# Editing a nanobody against a bacterial DUF1844 protein

The target was a bacterial DUF1844 domain-containing protein.

Target sequence: MTDQPTTIDFSTFIFSLGSSALIYLGATPNPQTQKMEKNLDAARQNIEILDLLKEKTKGNLTEDEQKLMDNLLHSLRMNYVEAKNKEETKK

Starting nanobody, numbered sequentially along the chain: QLQLVESGGGLVQAGGSMRLSCAASGSIINAVMGWHRQAPGKQRELVAAILLDLTRYDDSVKGRFTISRDNTKNTVYLQMNSLKVEDTAVYYCARLDALPGPRYYWGQGTQVTVSS

Predicted structure:
């Protein structure tokens, strides 16, 4: 397998941040280490980065990029709330 | 080591359909998976990507191509309908790992040739 750089567009960039957040939510293992890396603070931080990007790109996204950003943030927020509730229930 | 193995390419008439498969050696859940293509003399370009049930398509293939996945088989698909001669390219399965930083992993590619 060759690891070759390719051009990253905005949609791919936010997908990578979303993937990182999902891994930190602890639903699946980190694909490179094969270990569960649950860290709700890191997941929240990635979601906050996406929120910041949404604000800083306001008025500069295509319609498709805007829809993708909004849908990704919605999905991540729902997953974060679910993960946070599970932690609180166990306490 | 992560391996991506594409299959399903070949020769097809314009207007026809073809489905590509990409078998991954490990879990694809919560990973960014995608298809890129490279025509002779051109740069490799993104065709489609998927994360969870969210998809992104290049404008040239919207409405004609569908990316999907089967997490239990660790397999990603590209359904290509209404094929055009300009879709002729080598198609590469791709995985973008986010941690510790963004890194692409590529398959060896499968040739798709669309004849008029």
């Amino acid at each position: 397998m060759t690891d070759q750089p390719t051009t990253i567009d905005f949609s791919t960039f936010i997908f990578s941040l979303g993937s990182s957040a999902l891994i930190y939510l602890g639903a699946t293992p980190n694909p490179q280490t094969q270990k569960m890396e649950k860290n709700l603070d890191a997941a929240r931080q990635n979601i906050e980065i996406l929120d910041l990007l949404k604000e800083k790109t306001k008025g500069n996204l295509t319609e498709d990029e805007q829809k993708l950003m909004d849908n990704l943030l919605h999905s991540l927020r729902m997953n974060y709330v679910e993960a946070k509730n599970k932690e609180e229930t166990k306490k | 080591q992560l391996q991506l193995v594409e299959s399903g390419g070949g020769l097809v008439q314009a207007g026809g359909s073809m489905r590509l498969s990409c078998a991954a050696s490990g879990s694809i859940i919560n990973a960014v998976m995608g298809w890129h293509r490279q025509a002779p003399g051109k740069q490799r370009e993104l065709v489609a990507a998927i994360l969870l049930d969210l998809t992104r398509y290049d404008d040239s293939v919207k409405g004609r191509f569908t990316i999907s996945r089967d997490n239990t088989k660790n397999t990603v698909y590209l359904q290509m309908n209404s094929l055009k001669v300009e879709d002729t390219a080598v198609y590469y399965c791709a995985r973008l790992d986010a941690l510790p930083g963004p890194r692409y992993y590529w398959g060896q590619g499968t040739q798709v040739t669309v004849s008029s």

The structures and binding effects described here, however plausible, were computed rather than measured.

## CDR2 and its neighbours around target Phe15

The first design combined L51M and R56M, and it scored below the starting nanobody. In CDR2, Leu51 had rested against target Phe15, Gly18, Ser19 and Leu22, while Arg56 formed a salt bridge with target Asp9. Methionine cannot supply that charge and is more flexible than leucine, but the edited complex could not be modelled reliably, so these explanations remained conjecture.

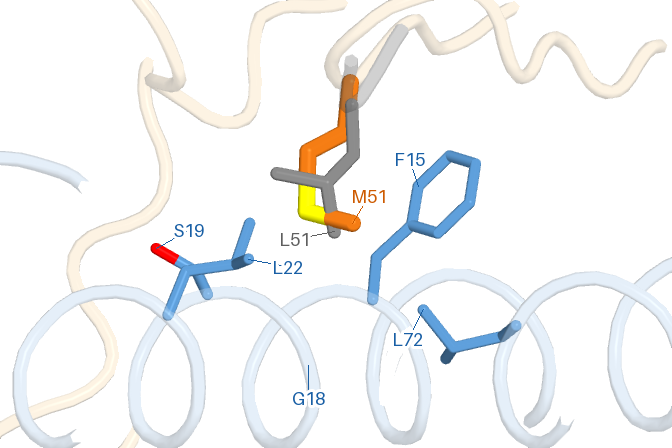
L51M, with the old side chain in gray, the new in orange, and target Phe15, Gly18, Ser19 and Leu22 in blue. These views use one predicted model apiece and draw its polar contacts as dashes; a bond that most other predictions lack is treated as absent in the text.

With A31V, V32I and R95A, predicted affinity fell. In CDR1, Val31 found no lasting partner, while Ile32 kept target Phe15 and reached Ser19. Trimming Arg95 in CDR3 removed its contact with target Pro31, which binder Asp97 also lost. The thinner packing on that proline may have contributed.

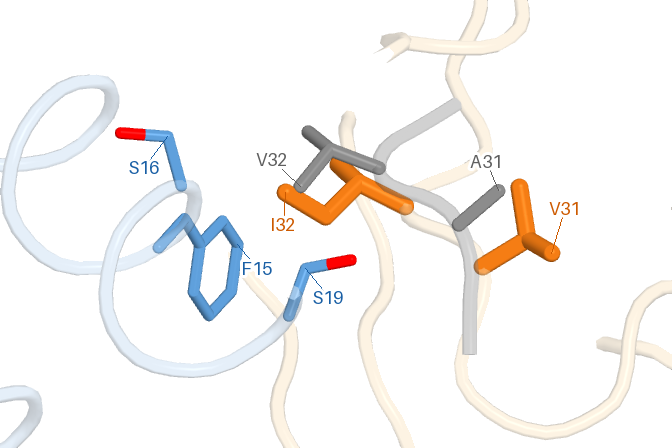
V32I and A31V near target Phe15, Ser16 and Ser19.

A49Q with P102Y was predicted to strengthen binding, and this became the working design. Ala49 in CDR2 had touched only target Phe15; the longer, polar glutamine also reached target Thr12 and hydrogen-bonded to it. In CDR3, where Pro102 had made no stable contact, tyrosine lay against target Ile8, Phe13 and Ser16. Either addition could have outweighed the contacts lost elsewhere.

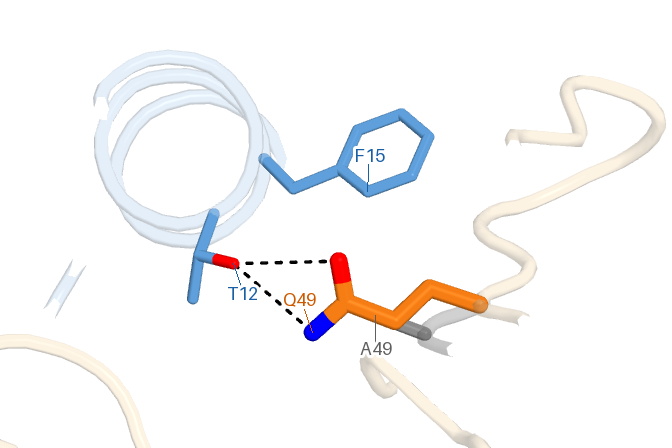
A49Q beside target Thr12 and Phe15.

The design carrying V32I, Q49A and L54I was expected to be a weaker binder than the working design. Binder Ile32 again reached target Ser19, and Ile54 in CDR2 kept leucine's contacts with target Phe15, Asn71 and Leu72. The visible loss was the hydrogen bond from Gln49 to target Thr12, though either isoleucine could also have carried a cost.

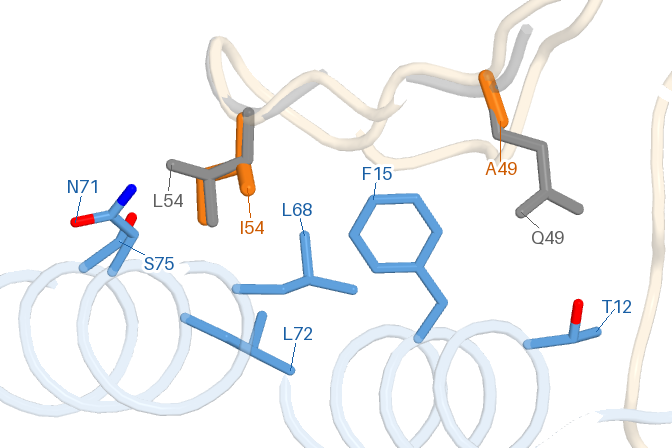
L54I and Q49A with target Thr12, Phe15, Asn71 and Leu72.

Pairing N30M with L54N lowered predicted affinity. In CDR1, Met30 exchanged asparagine's hydrogen bond to target Thr28 for packing against Ala27 and Thr28. Binder Asn54 kept leucine's neighbours and added a hydrogen bond to the backbone of target Leu72. That bond may not have repaid the cost of stripping water from an amide beside hydrophobic side chains.

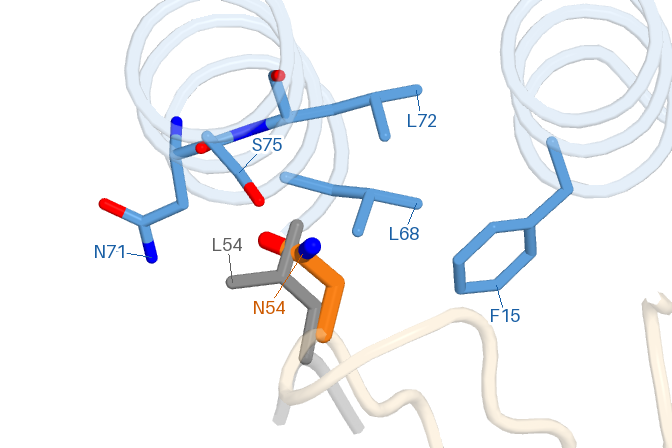
L54N among target Phe15, Asn71 and Leu72.

Next came L54V and R56Y, which together scored below the working design. Binder Val54 touched the same residues as leucine. Tyr56 stayed on target Ser11 and Phe15 and spread onto Asp64, Glu65 and Leu68, but gave up the salt bridge to Asp9. Broader packing was perhaps a poor exchange for a charge pair.

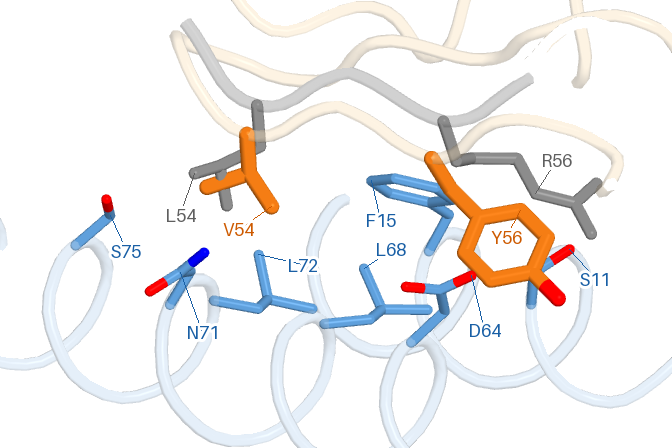
R56Y and L54V with target Ser11, Phe15, Asp64, Leu68 and Leu72.

## CDR3 near the target's Pro31 loop, and CDR2 on the helices

Predicted affinity rose with I50V, R95I and P100H, and all three were carried forward. Binder residue 50 only grazed target Phe15 before and after, and His100 lost proline's contact with target Gln32. Ile95, however, settled against target Pro31, which arginine had merely brushed; a compact hydrocarbon side chain is a natural partner for a proline ring. Binder Ala31, Leu96 and Tyr105 also gained contacts, with target Pro31, Ser16 and Gln32 respectively.

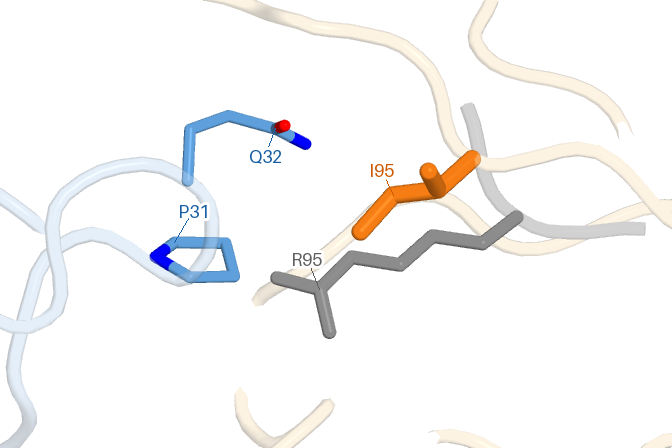
R95I beside target Pro31 and Gln32.

R56N and L96T were predicted to weaken binding relative to this new working design. Binder Asn56, short and neutral, still touched target Ser11 and Phe15 but lost the Asp9 salt bridge and a hydrogen bond to Thr12. In CDR3, Thr96 traded leucine's packing on target Ser16 for a backbone hydrogen bond to Gln32. Either edit could have been responsible.

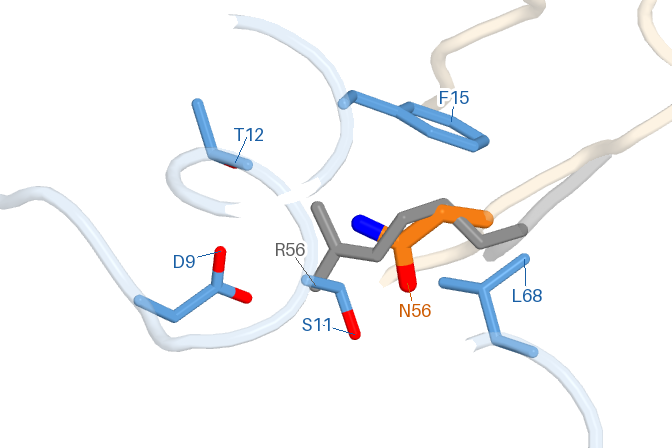
R56N with target Asp9, Ser11, Thr12 and Phe15.

A design with Q49A, L54I and L99G scored far below the working design. Ala49 again forfeited the bond to target Thr12, while Ile54 kept its partners. Leu99 in CDR3 had covered target Ser20 and Tyr24, and glycine left nothing in its place. The other two edits had already appeared in a milder setback, which cast suspicion on L99G without isolating it.

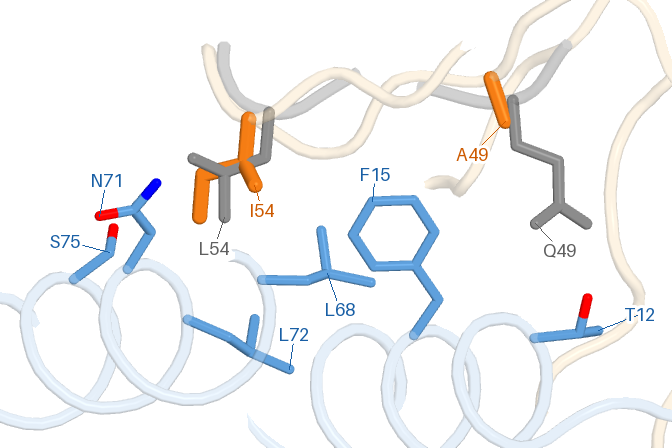
L54I and Q49A near target Thr12, Phe15, Asn71 and Leu72.

## Around target Leu22 and Ser75

When L52F was combined with Y104L, predicted affinity fell sharply. Leu52 in CDR2 had leaned on target Leu22, whereas phenylalanine met target Ser75 instead, exchanging a hydrophobic partner for a polar one. In CDR3, Leu104 kept tyrosine's contact with target Thr6. The broken leucine pairing was a plausible cause, though the contacts hardly explained so large a drop.

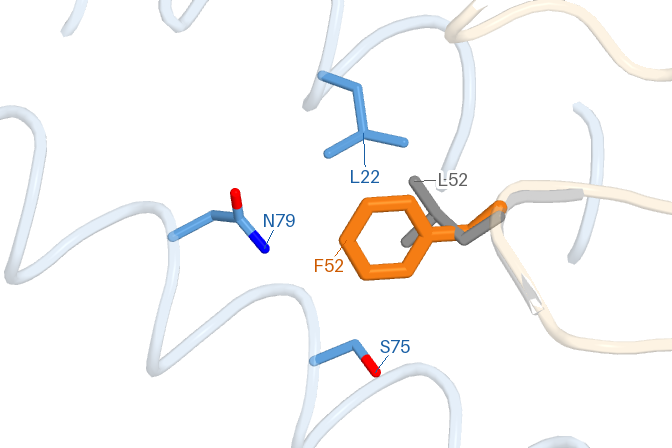
L52F with target Leu22, Ser75 and Asn79.

N30L alone was expected to give a weaker binder. Leucine kept the backbone hydrogen bond to target Ser19 and packed against Leu22, Ile23 and Thr28, but lost asparagine's hydrogen bond to Thr28. As with methionine earlier, extra hydrophobic contact seemed not to replace a small polar side chain here.

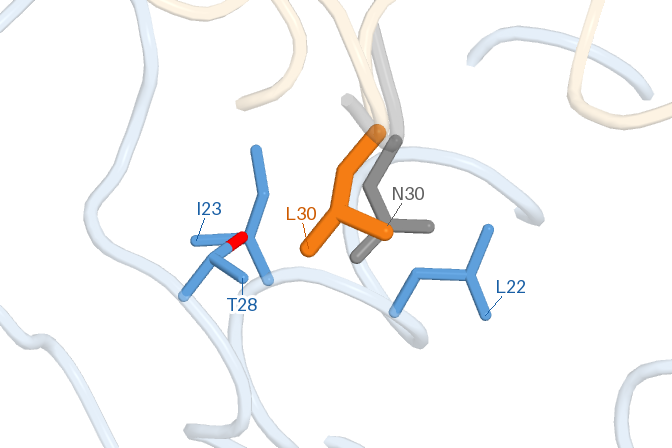
N30L beside target Leu22, Ile23 and Thr28.

L54Y left predicted affinity about unchanged, so leucine stayed. Tyrosine held on to target Phe15 and Asn71, lost Leu72, and hydrogen-bonded to Ser75 and the Asn71 backbone. Meanwhile, binder Ala98 and Tyr102 slipped off target Ser16. Gains and losses apparently cancelled.

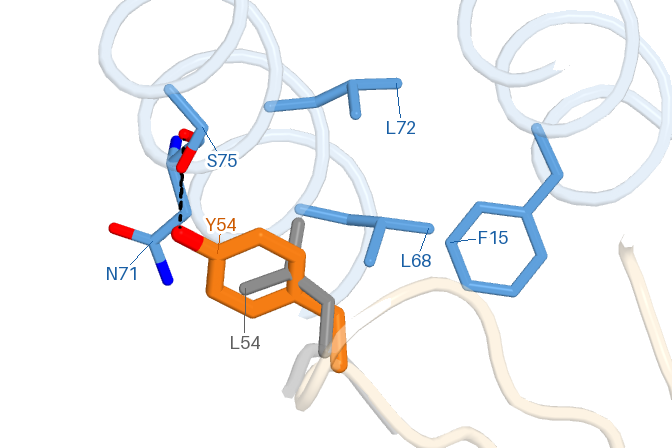
L54Y among target Phe15, Asn71, Leu72 and Ser75.

## The target's helical face from Phe15 to Ser19

The reversion V50I scored about level with the working design and was not kept. Both side chains only skimmed target Phe15. This suggested that the earlier three-edit gain had come from R95I, P100H or both.

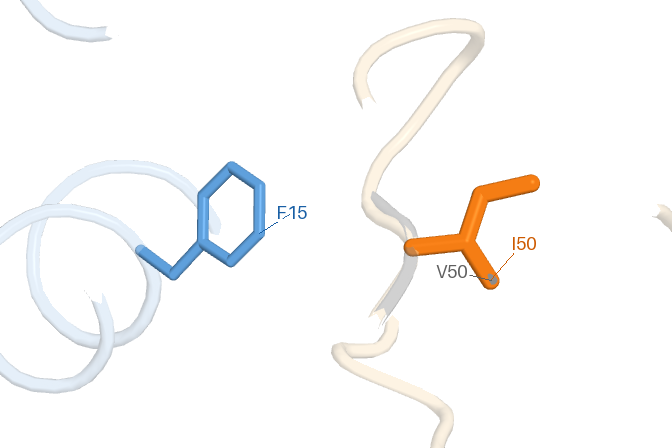
V50I near target Phe15.

Together, S27G, L51P and Y102H were predicted to weaken binding greatly. Ser27 in CDR1 had been peripheral, but Leu51 had covered the target helix from Phe15 to Leu22, and Tyr102 had met target Ile8, Phe13 and Ser16. Proline may have distorted CDR2, and histidine offers less hydrophobic surface than tyrosine. No dependable model of the complex emerged to check either idea.

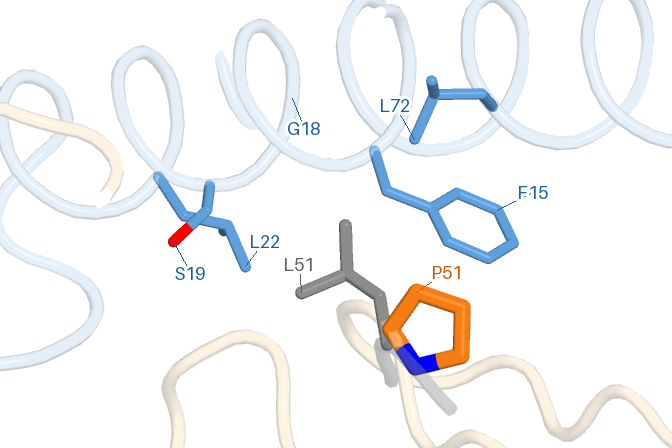
L51P with target Phe15, Gly18, Ser19 and Leu22.

On its own, V32I scored below the working design. Valine had touched only target Phe15; isoleucine added Ser16 and Ser19, while binder Leu96 lost its contact with target Ser16. This edit may therefore have contributed to both earlier setbacks that included it.

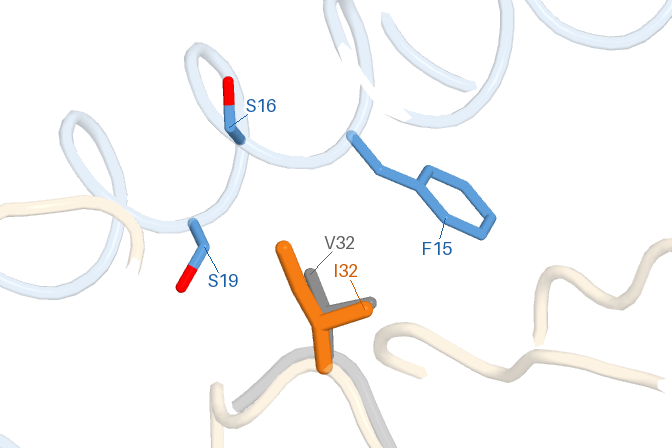
V32I against target Phe15, Ser16 and Ser19.

At the same position, V32F raised predicted affinity and was kept. Phenylalanine met the same target residues as isoleucine, but without costing Leu96 its contact, so the flat ring probably fitted this surface better than a branched chain. Binder Gln1 and Leu2 also gained backbone-to-backbone hydrogen bonds with target Gln32 and Pro31. In CDR1, Ile29 swapped packing on target Thr28 for a backbone hydrogen bond, and Asn30 let go of target Ser19 and Leu22.

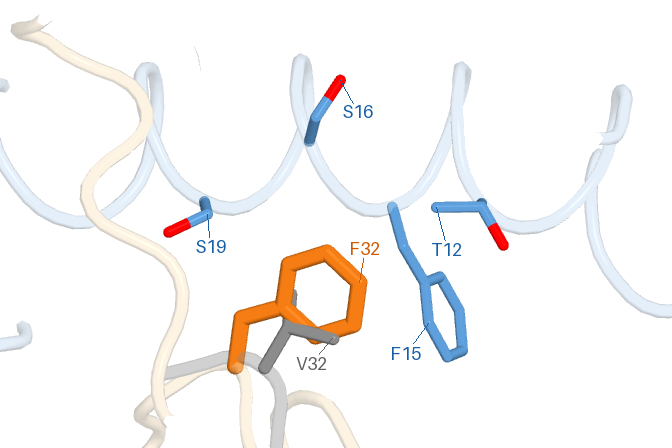
V32F against target Phe15, Ser16 and Ser19.

## The whole interface

The best design carried V32F, A49Q, I50V, R95I, P100H and P102Y. It was expected to be a far stronger binder than the starting nanobody, and its interface was modelled with confidence.

Final sequence: QLQLVESGGGLVQAGGSMRLSCAASGSIINAFMGWHRQAPGKQRELVAQVLLDLTRYDDSVKGRFTISRDNTKNTVYLQMNSLKVEDTAVYYCAILDALHGYRYYWGQGTQVTVSS

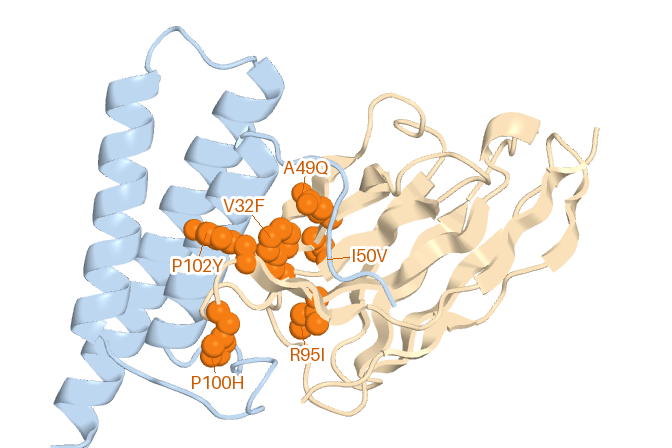
The final complex, with the target in pale blue, the binder in pale orange and the side chains that differ from the start as orange spheres.

The predictions favored hydrophobic cover over the target helix from Phe15 to Tyr24: an aromatic ring at binder position 32 and leucines at 51, 52, 54 and 99, with tyrosine tolerated at 54. Around that core they favored matched polar groups, namely binder Arg56 for target Asp9, Gln49 for target Thr12, and Asn30 for the target loop at Ala27 and Thr28. In CDR3, improvements accompanied a hydrophobic Ile95 against target Pro31 and an aromatic Tyr102 near target Ser16. Only the preferences at binder positions 30 and 32, and the tolerance at 50 and 54, rested on single edits; the others were inferred from combinations.

The edits to avoid, by these predictions, were isoleucine at 32, leucine or probably methionine at 30, and, less certainly, removing the charge at 56. The largest predicted losses came in designs with proline at 51, phenylalanine at 52 or glycine at 99, each replacing a leucine that had rested on the target helix.